Substitutions in an antibody Fv against a macro domain containing protein

The target, a macro domain containing protein: MITTLAENEVFIAGTNMNGHHYGGAAAQAHRDFGLVWGIPEGLSGQTYAFPTLEREMTKRGTKALERSRDRLYETARALPEKTFLLTPVGMGIAGYSYDEIAPLFVNLPDNIKKVGWNQYADQSQEIINRKVREIEG

The starting heavy and light chains, each numbered sequentially: VH: DVKLVESGGGLVKLGGSLKLSCAASGFTISSYIMSWVRQTPEKRLELVATIYKSSALKYHPDTMKGRFTISRDNAKNTLYLQMSSLKSEDTALYYCARGISDNSPIAGYWGQGTTLTVSS VL: DVVMTQTPLSLPVSLGDPASISCRSSQSHVNSDDDDLLHWYLQKPGQSPKLLIYKASNRFSGVPDKFSGSGSGTDFTLKISRVEAEDQGVYFCSQMDGPSTTFGGGTKLEIK

Predicted starting complex, target first:
Amino acid sequence: MITTLAENEVFIAGTNMNGHHYGGAAAQAHRDFGLVWGIPEGLSGQTYAFPTLEREMTKRGTKALERSRDRLYETARALPEKTFLLTPVGMGIAGYSYDEIAPLFVNLPDNIKKVGWNQYADQSQEIINRKVREIEG
Amino acid sequence: DVKLVESGGGLVKLGGSLKLSCAASGFTISSYIMSWVRQTPEKRLELVATIYKSSALKYHPDTMKGRFTISRDNAKNTLYLQMSSLKSEDTALYYCARGISDNSPIAGYWGQGTTLTVSS
Amino acid sequence: DVVMTQTPLSLPVSLGDPASISCRSSQSHVNSDDDDLLHWYLQKPGQSPKLLIYKASNRFSGVPDKFSGSGSGTDFTLKISRVEAEDQGVYFCSQMDGPSTTFGGGTKLEIK
Repeated sequence: MITTLAENEVFIAGTNMNGHHYGGAAAQAHRDFGLVWGIPEGLSGQTYAFPTLEREMTKRGTKALERSRDRLYETARALPEKTFLLTPVGMGIAGYSYDEIAPLFVNLPDNIKKVGWNQYADQSQEIINRKVREIEG
Repeated sequence: DVKLVESGGGLVKLGGSLKLSCAASGFTISSYIMSWVRQTPEKRLELVATIYKSSALKYHPDTMKGRFTISRDNAKNTLYLQMSSLKSEDTALYYCARGISDNSPIAGYWGQGTTLTVSS
Repeated sequence: DVVMTQTPLSLPVSLGDPASISCRSSQSHVNSDDDDLLHWYLQKPGQSPKLLIYKASNRFSGVPDKFSGSGSGTDFTLKISRVEAEDQGVYFCSQMDGPSTTFGGGTKLEIK
């Protein structure tokens, strides 16, 4: 669990499209890192809100998640001095599986750093290996 | 066939507590979004609580927060509503409902309901 | 707070005639796909509510094509092409606003 942030660090928190940060990483970000209530997506204080749930609190479709991923990457590339801490968004209270989320975050910008994924270490390495084989083959 | 059977209703004093149950058959309760909806004596329908596929994700309207808790027991295929600090306005017929699909909160399947009466 | 207004409150209809029920909400609510989150239910006497139409115009499984929904934004209509005795009951609209749901006050349809 991330409890403090260096000045240049940005905490990526899974959110819902209402921007109602009731629990999980979003509640922590709202409490501790400057995530403003009502902001569902983007920079807020030392956080980046990454929406994984629709307003009706259902899972978002793959295309919607990919559009949000692209906006995150664009933001990170525009701020190379910041380090974005990517937690396993959606795999907490939103209930996404590893296989639903891990393929979303391919080709990470250099300044996005996975944090808290070590419980999925074997699965993460196999997903990466599979993707590399697909690109090279 | 989808079937929902509510039970546990009854007469309860003001400020009391009661737990409602909803036995589900024909589907796996953990695979769907489930809700409780009540119908007041004036016949108005009100959402009481929703539990999502992730059981940690729940919704309660502000008037129910702190007093009502939705939960489920996947081994028993049963949904629950724990109610406390009951008020006279909680008197209603309580329905259990299931979403129309595994990622939908739209109530497509309803039980027959169980009645709660809160007496002063 | 969403306010849902159904009209009429009571709708006496001759057997075989069409019927039309209106639902107006104080706010427009759509999802990320621009689907209106407005739904219609029928509660027959002594029964639980049954879903008829979801997302303004989609008929739920097993619902006859005599029922149709239309509208968008804040104004929605349920139509019944030919009313039969088994269509009697109270029709409710409902609208989702995020995780919350508001139901209309109902329209009682009776054969006169």

All structures and binding effects described here come from computation rather than measurement.

1. How does heavy P105V/light G98T compare with the starting design? Result: The variant is a better predicted binder and becomes the incumbent, the design on which further variants are built. Heavy Pro105 lies against target Glu56 and Thr58, while valine keeps only Glu56. Light Gly98 grazes target Asn18, Arg55 and Glu56, whereas threonine has a side chain to rest on Asn18. Light Ser32 also gains hydrogen bonds to target Glu54, Arg60 and Arg67. The loops may sit more snugly, but neither substitution can be credited alone.

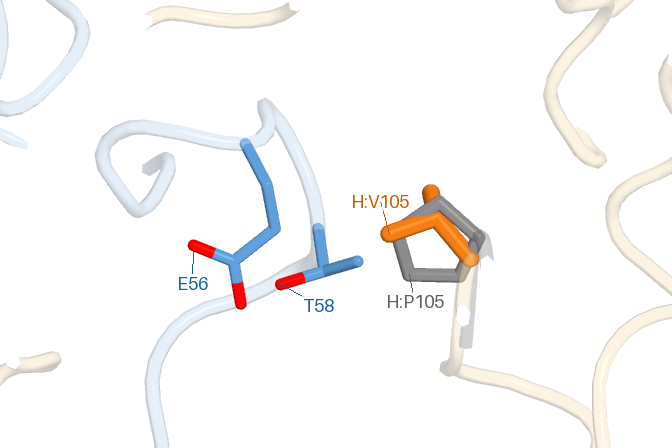
Heavy P105V near target Glu56 and Thr58, with the old side chain gray, the new one orange and target residues blue. These views use one predicted model apiece and draw its polar contacts as dashes; the text follows the consensus of the predictions, so the two can differ.

2. What does heavy Y52W/S104A do? Result: Predicted binding is reduced, so the incumbent stays. Like tyrosine, tryptophan in CDR-H2 contacts target Met57 and hydrogen-bonds to the Glu56 backbone, and it adds a bond to the Met57 backbone. Position 104 skims target Thr58 either way. Light Leu37 settles against target Glu56, but light Pro99 loses Glu56 and Met57, suggesting that a local gain comes at a neighboring loop's expense.

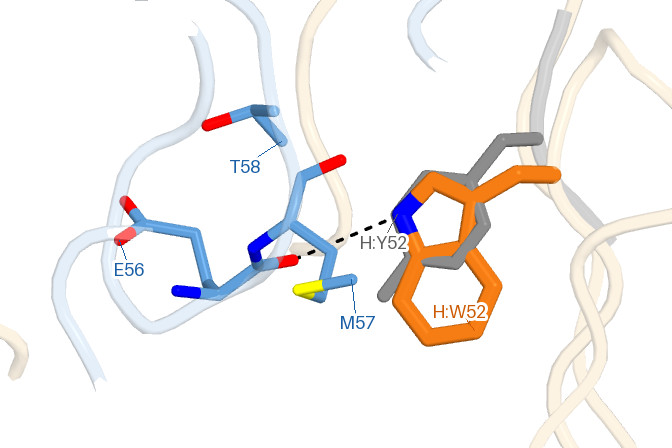
Heavy Y52W near target Glu56, Met57 and Thr58.

3. How does heavy N103E/V105A fare? Result: Predicted binding is much weaker, and the variant cannot be placed reliably on the target. In the incumbent's CDR-H3, Asn103 lies against target Thr58 and Lys59 and hydrogen-bonds to the Lys59 backbone. Glutamate might seem suited to a lysine, but it lacks the amide's hydrogen-bond donor. Alanine also offers target Glu56 less surface than valine does.

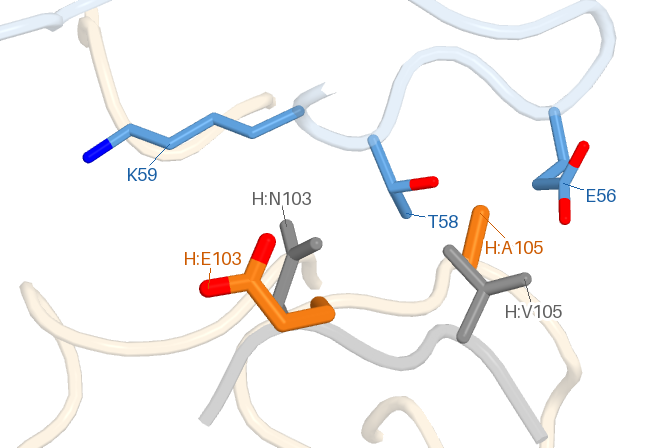
Heavy N103E/V105A near target Glu56, Thr58 and Lys59.

4. What follows from light V30S/L37V? Result: The pair is expected to hurt badly, leaving no dependable model of the complex. In CDR-L1, Val30 has no consistent target contact and Leu37 only brushes target Glu56. These contacts do not explain the loss, though both side chains may support the loop's shape.

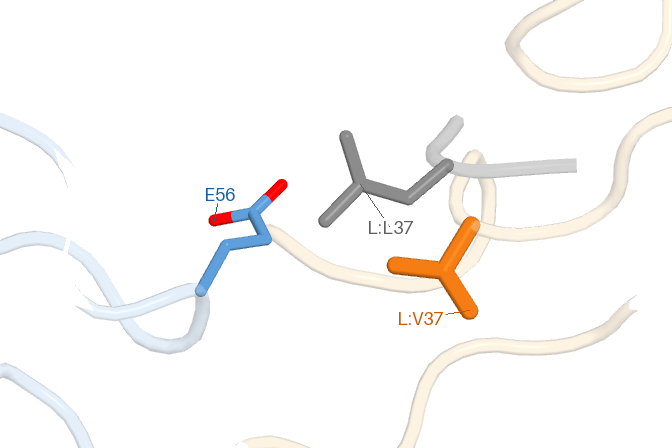
Light L37V near target Glu56.

5. What is the effect of heavy I33L/S54F? Result: It is predicted to destabilize the complex greatly, and the binding arrangement becomes uncertain. Ile33 in CDR-H1 only grazes target Thr58, while Ser54 in CDR-H2 hydrogen-bonds to the backbone of target Ile93. Phenylalanine removes that hydroxyl and adds bulk, a plausible cause, although leucine may contribute.

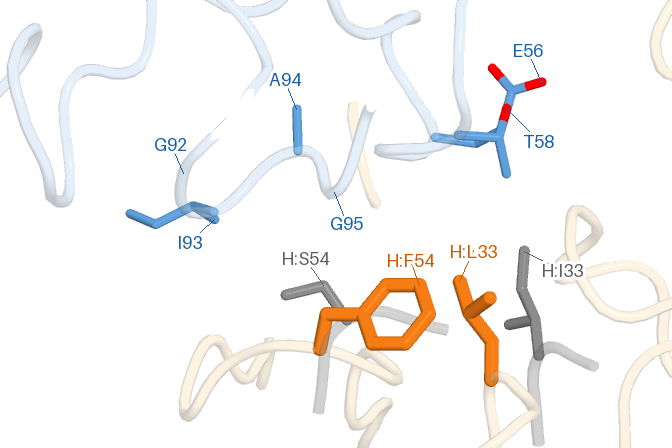
Heavy I33L/S54F near target Glu56, Thr58 and Ile93.

6. How does heavy A56L/light S32T compare? Result: This is a far poorer predicted binder, with no trustworthy placement. Heavy Ala56 sits at the fringe of target Ile93. Light Ser32 bonds to target Glu54 and Arg67 through its backbone, and to Glu54 and Arg60 through its side chain. Threonine retains a hydroxyl, but its methyl could crowd this network, or the larger leucine may not fit.

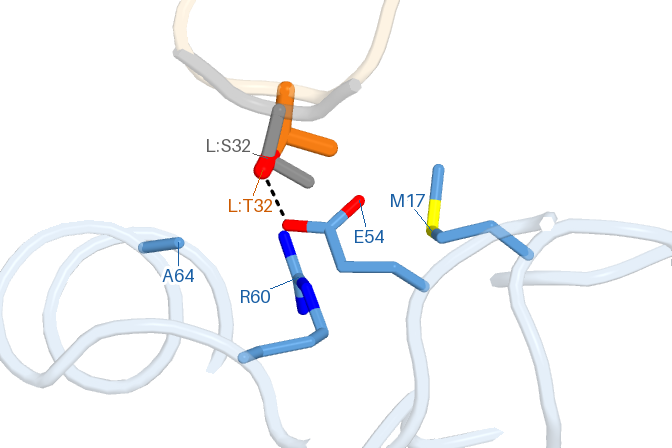
Light S32T near target Met17, Glu54, Arg60 and Ala64.

7. What happens with heavy S54A/light L37I? Result: Predicted binding falls sharply, and no convincing complex emerges. Alanine cannot make heavy Ser54's side-chain bond to the target Ile93 backbone, and isoleucine moves the branch point of light Leu37 beside target Glu56. With variant 5, this suggests that the hydroxyl matters, but variant 4 makes light position 37 equally suspect.

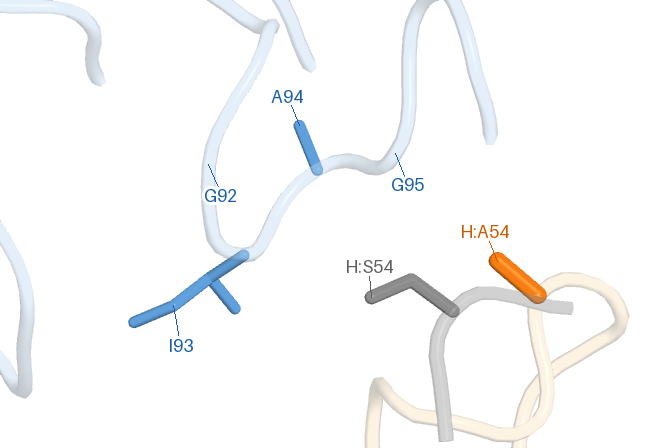
Heavy S54A near target Gly92, Ile93, Ala94 and Gly95.

8. Does heavy N103D/light T98N help or hurt? Result: It is expected to hurt severely, and the modelled fit is unreliable. Aspartate matches heavy Asn103 in size, but cannot donate a hydrogen bond to the target Lys59 backbone. In CDR-L3, asparagine replaces the compact, branched threonine that rests on target Asn18. Either difference could be responsible.

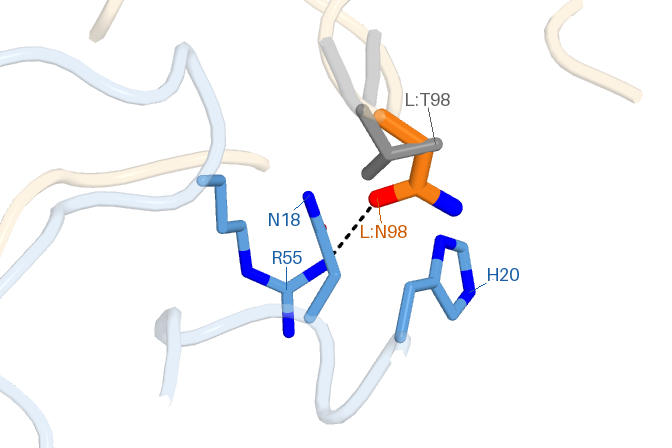
Light T98N near target Asn18, His20 and Arg55.

9. Where does heavy N103S/light P99K stand? Result: Predicted binding is far weaker, with the new contacts unresolved. Serine is shorter than heavy Asn103 and may not reach target Thr58 and Lys59. Light Pro99 lies against target Glu56 and Met57, so lysine brings a charge toward a nonpolar methionine, a cost that the nearby glutamate may not repay.

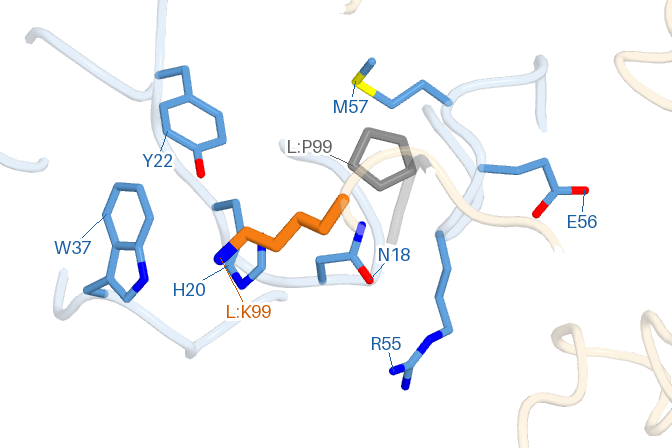
Light P99K, overlaid on the earlier design's pose, near target Asn18, Arg55, Glu56 and Met57.

10. What does light S32K/L37R do? Result: The complex is predicted to be strongly destabilized, and its geometry is in doubt. Positive charges might appear to complement target Glu54 and Glu56. However, lysine removes light Ser32's hydroxyl and could be repelled by target Arg60 and Arg67, while arginine needs more room than light Leu37.

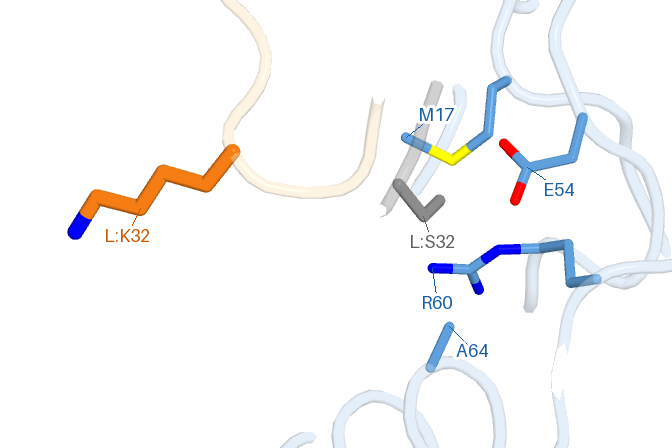
Light S32K, overlaid on the earlier design's pose, near target Met17, Glu54, Arg60 and Ala64.

11. How does heavy N103Q/light P99E fare? Result: It is a much poorer predicted binder and finds no settled position. Glutamine keeps heavy Asn103's amide, but its extra length may misalign the bond to the target Lys59 backbone. Glutamate replaces light Pro99 with a negative charge near target Glu56 and Met57, where it probably suits neither.

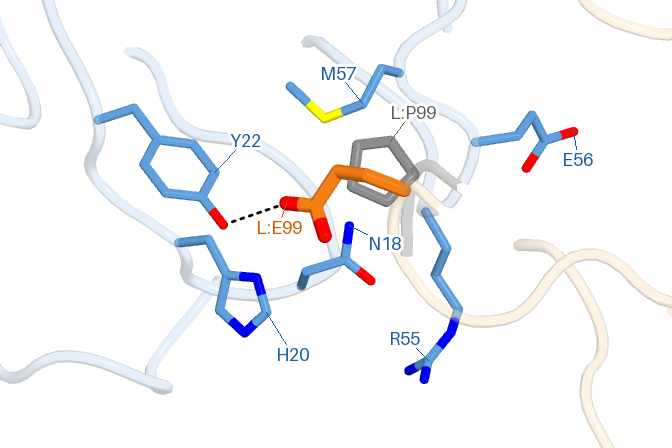
Light P99E near target Asn18, Arg55, Glu56 and Met57.

12. What follows from heavy Y52N/S104Y? Result: Predicted binding is greatly reduced, and no credible arrangement is found. Asparagine lacks the ring with which Tyr52 covers target Met57, and may be too short to reach the Glu56 backbone. Tyrosine at 104 could also crowd a spot where serine just skims target Thr58.

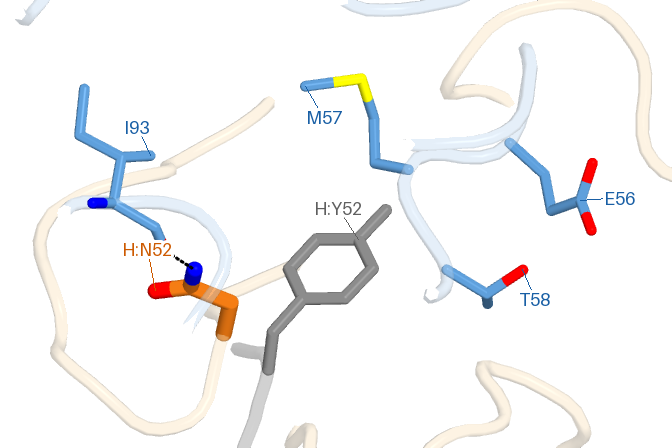
Heavy Y52N near target Glu56, Met57, Thr58 and Ile93.

13. What is the effect of heavy N103K/light D33F? Result: This pair is expected to hurt heavily, with no reliable complex to inspect. Lysine trades heavy Asn103's amide for a positive charge near target Lys59. Phenylalanine removes the negative charge of light Asp33, which lightly contacts target Arg67. Both plausibly worsen the charge balance.

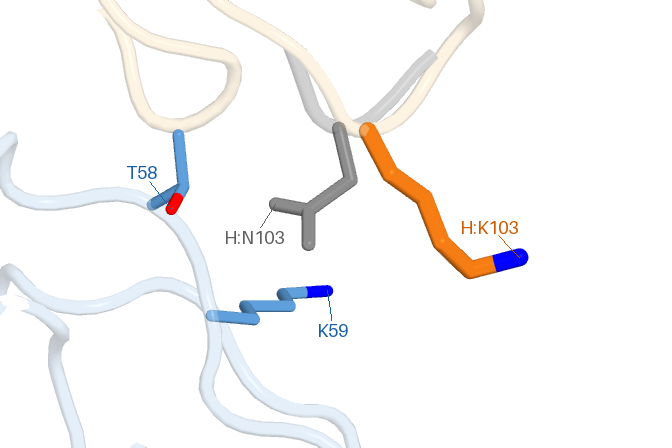
Heavy N103K, overlaid on the earlier design's pose, near target Thr58 and Lys59.

14. How does light P99M compare? Result: Predicted binding is improved, and this variant becomes the incumbent. Proline contacts target Glu56 and Met57, while methionine keeps only Met57. Light Asp33 also ends up near the like-charged target Glu54, yet the design still gains. Here the substitution is isolated, and a flexible, nonpolar side chain probably suits Met57. That reading fits variants 9 and 11, though both also replace heavy Asn103.

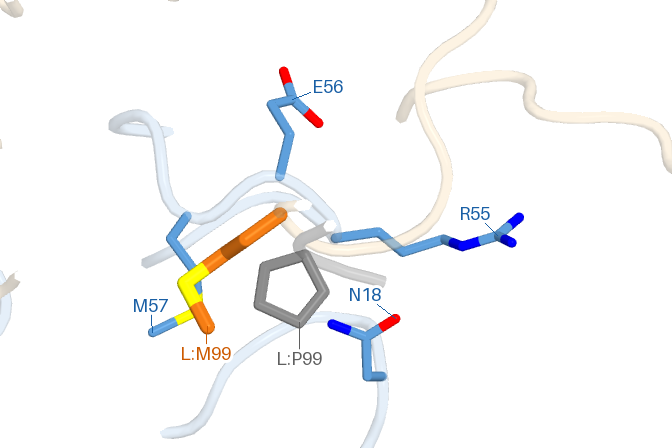
Light P99M near target Asn18, Arg55, Glu56 and Met57.

15. What happens with light M96H/T101L? Result: Predicted binding is stronger, and both substitutions pass into the incumbent. In CDR-L3, Met96 rests against target Glu56, which histidine only grazes. Neither threonine nor leucine at 101 contacts the target consistently. The contacts therefore do not account for the gain, which might reflect better support for the loop.

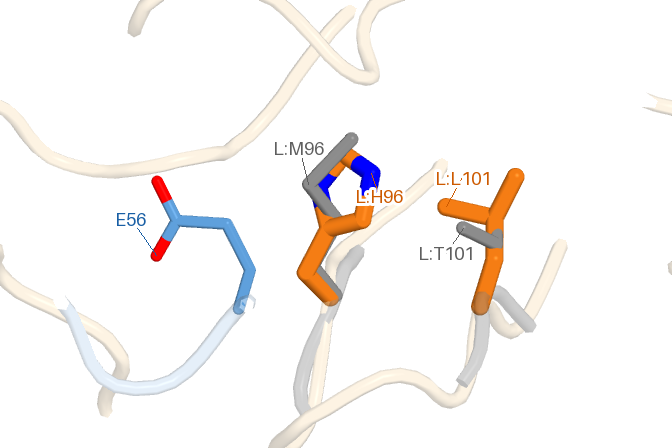
Light M96H/T101L near target Glu56.

16. Where does heavy Y52G/light N31H stand? Result: Predicted binding is much weaker, the placement is uncertain and the incumbent stays. Glycine strips away heavy Tyr52's contact with target Met57 and its bond to the Glu56 backbone, which probably costs a great deal. Histidine may add to the loss where light Asn31 just brushes target Glu54.

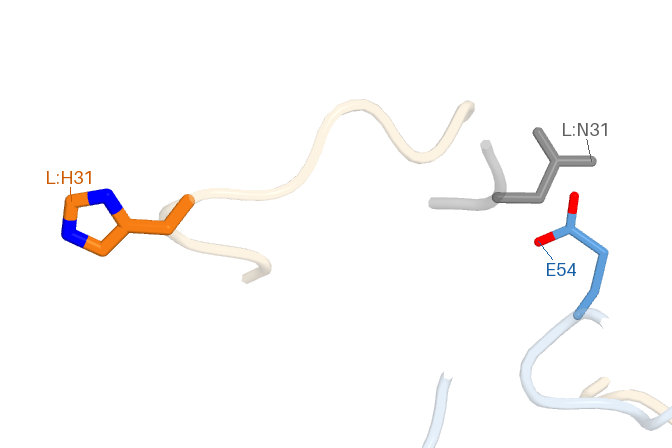
Light N31H, overlaid on the earlier design's pose, near target Glu54.

The best design is variant 15, carrying heavy P105V and light M96H/G98T/P99M/T101L. It is a far better predicted binder than the start, although its modelled interface carries only moderate confidence.

Its sequence: VH: DVKLVESGGGLVKLGGSLKLSCAASGFTISSYIMSWVRQTPEKRLELVATIYKSSALKYHPDTMKGRFTISRDNAKNTLYLQMSSLKSEDTALYYCARGISDNSVIAGYWGQGTTLTVSS VL: DVVMTQTPLSLPVSLGDPASISCRSSQSHVNSDDDDLLHWYLQKPGQSPKLLIYKASNRFSGVPDKFSGSGSGTDFTLKISRVEAEDQGVYFCSQHDTMSLTFGGGTKLEIK

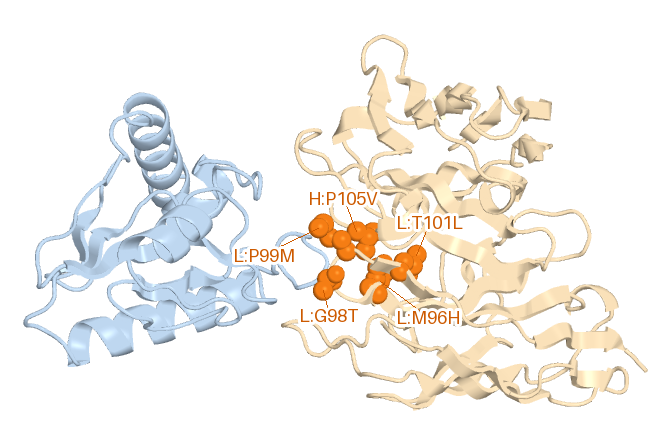
The whole final complex, with the target pale blue, the binder pale orange and side chains that differ from the start as orange spheres.

Against this target, the predictions favor a close fit around the loop from Glu54 to Arg60. Target Met57 is best met by largely nonpolar side chains: heavy Tyr52, which also bonds to the target Glu56 backbone, heavy Leu57 and light Met99. Heavy Val105 and light Leu37 flank target Glu56, and light Thr98 rests on target Asn18.

At the polar sites, the predictions favor a short, neutral amide at heavy 103 for the target Lys59 backbone, and a small hydroxyl side chain at light 32 amid target Glu54, Arg60 and Arg67. Light Asp97 and Asp33 supply salt bridges to target Arg55 and Arg67, respectively. The light Ser28 backbone also bonds to Arg55, and light His29 lies against that arginine while bonding to target Glu56.

The predictions argue against charge at light 99, a smaller or larger side chain at heavy 52, and replacing heavy Asn103, light Ser32 or light Leu37. Heavy Ser54 also seems worth keeping, although its bond to target Ile93 is not evident in the final model. Each of these warnings rests on paired substitutions, so no single position is shown to cause the loss.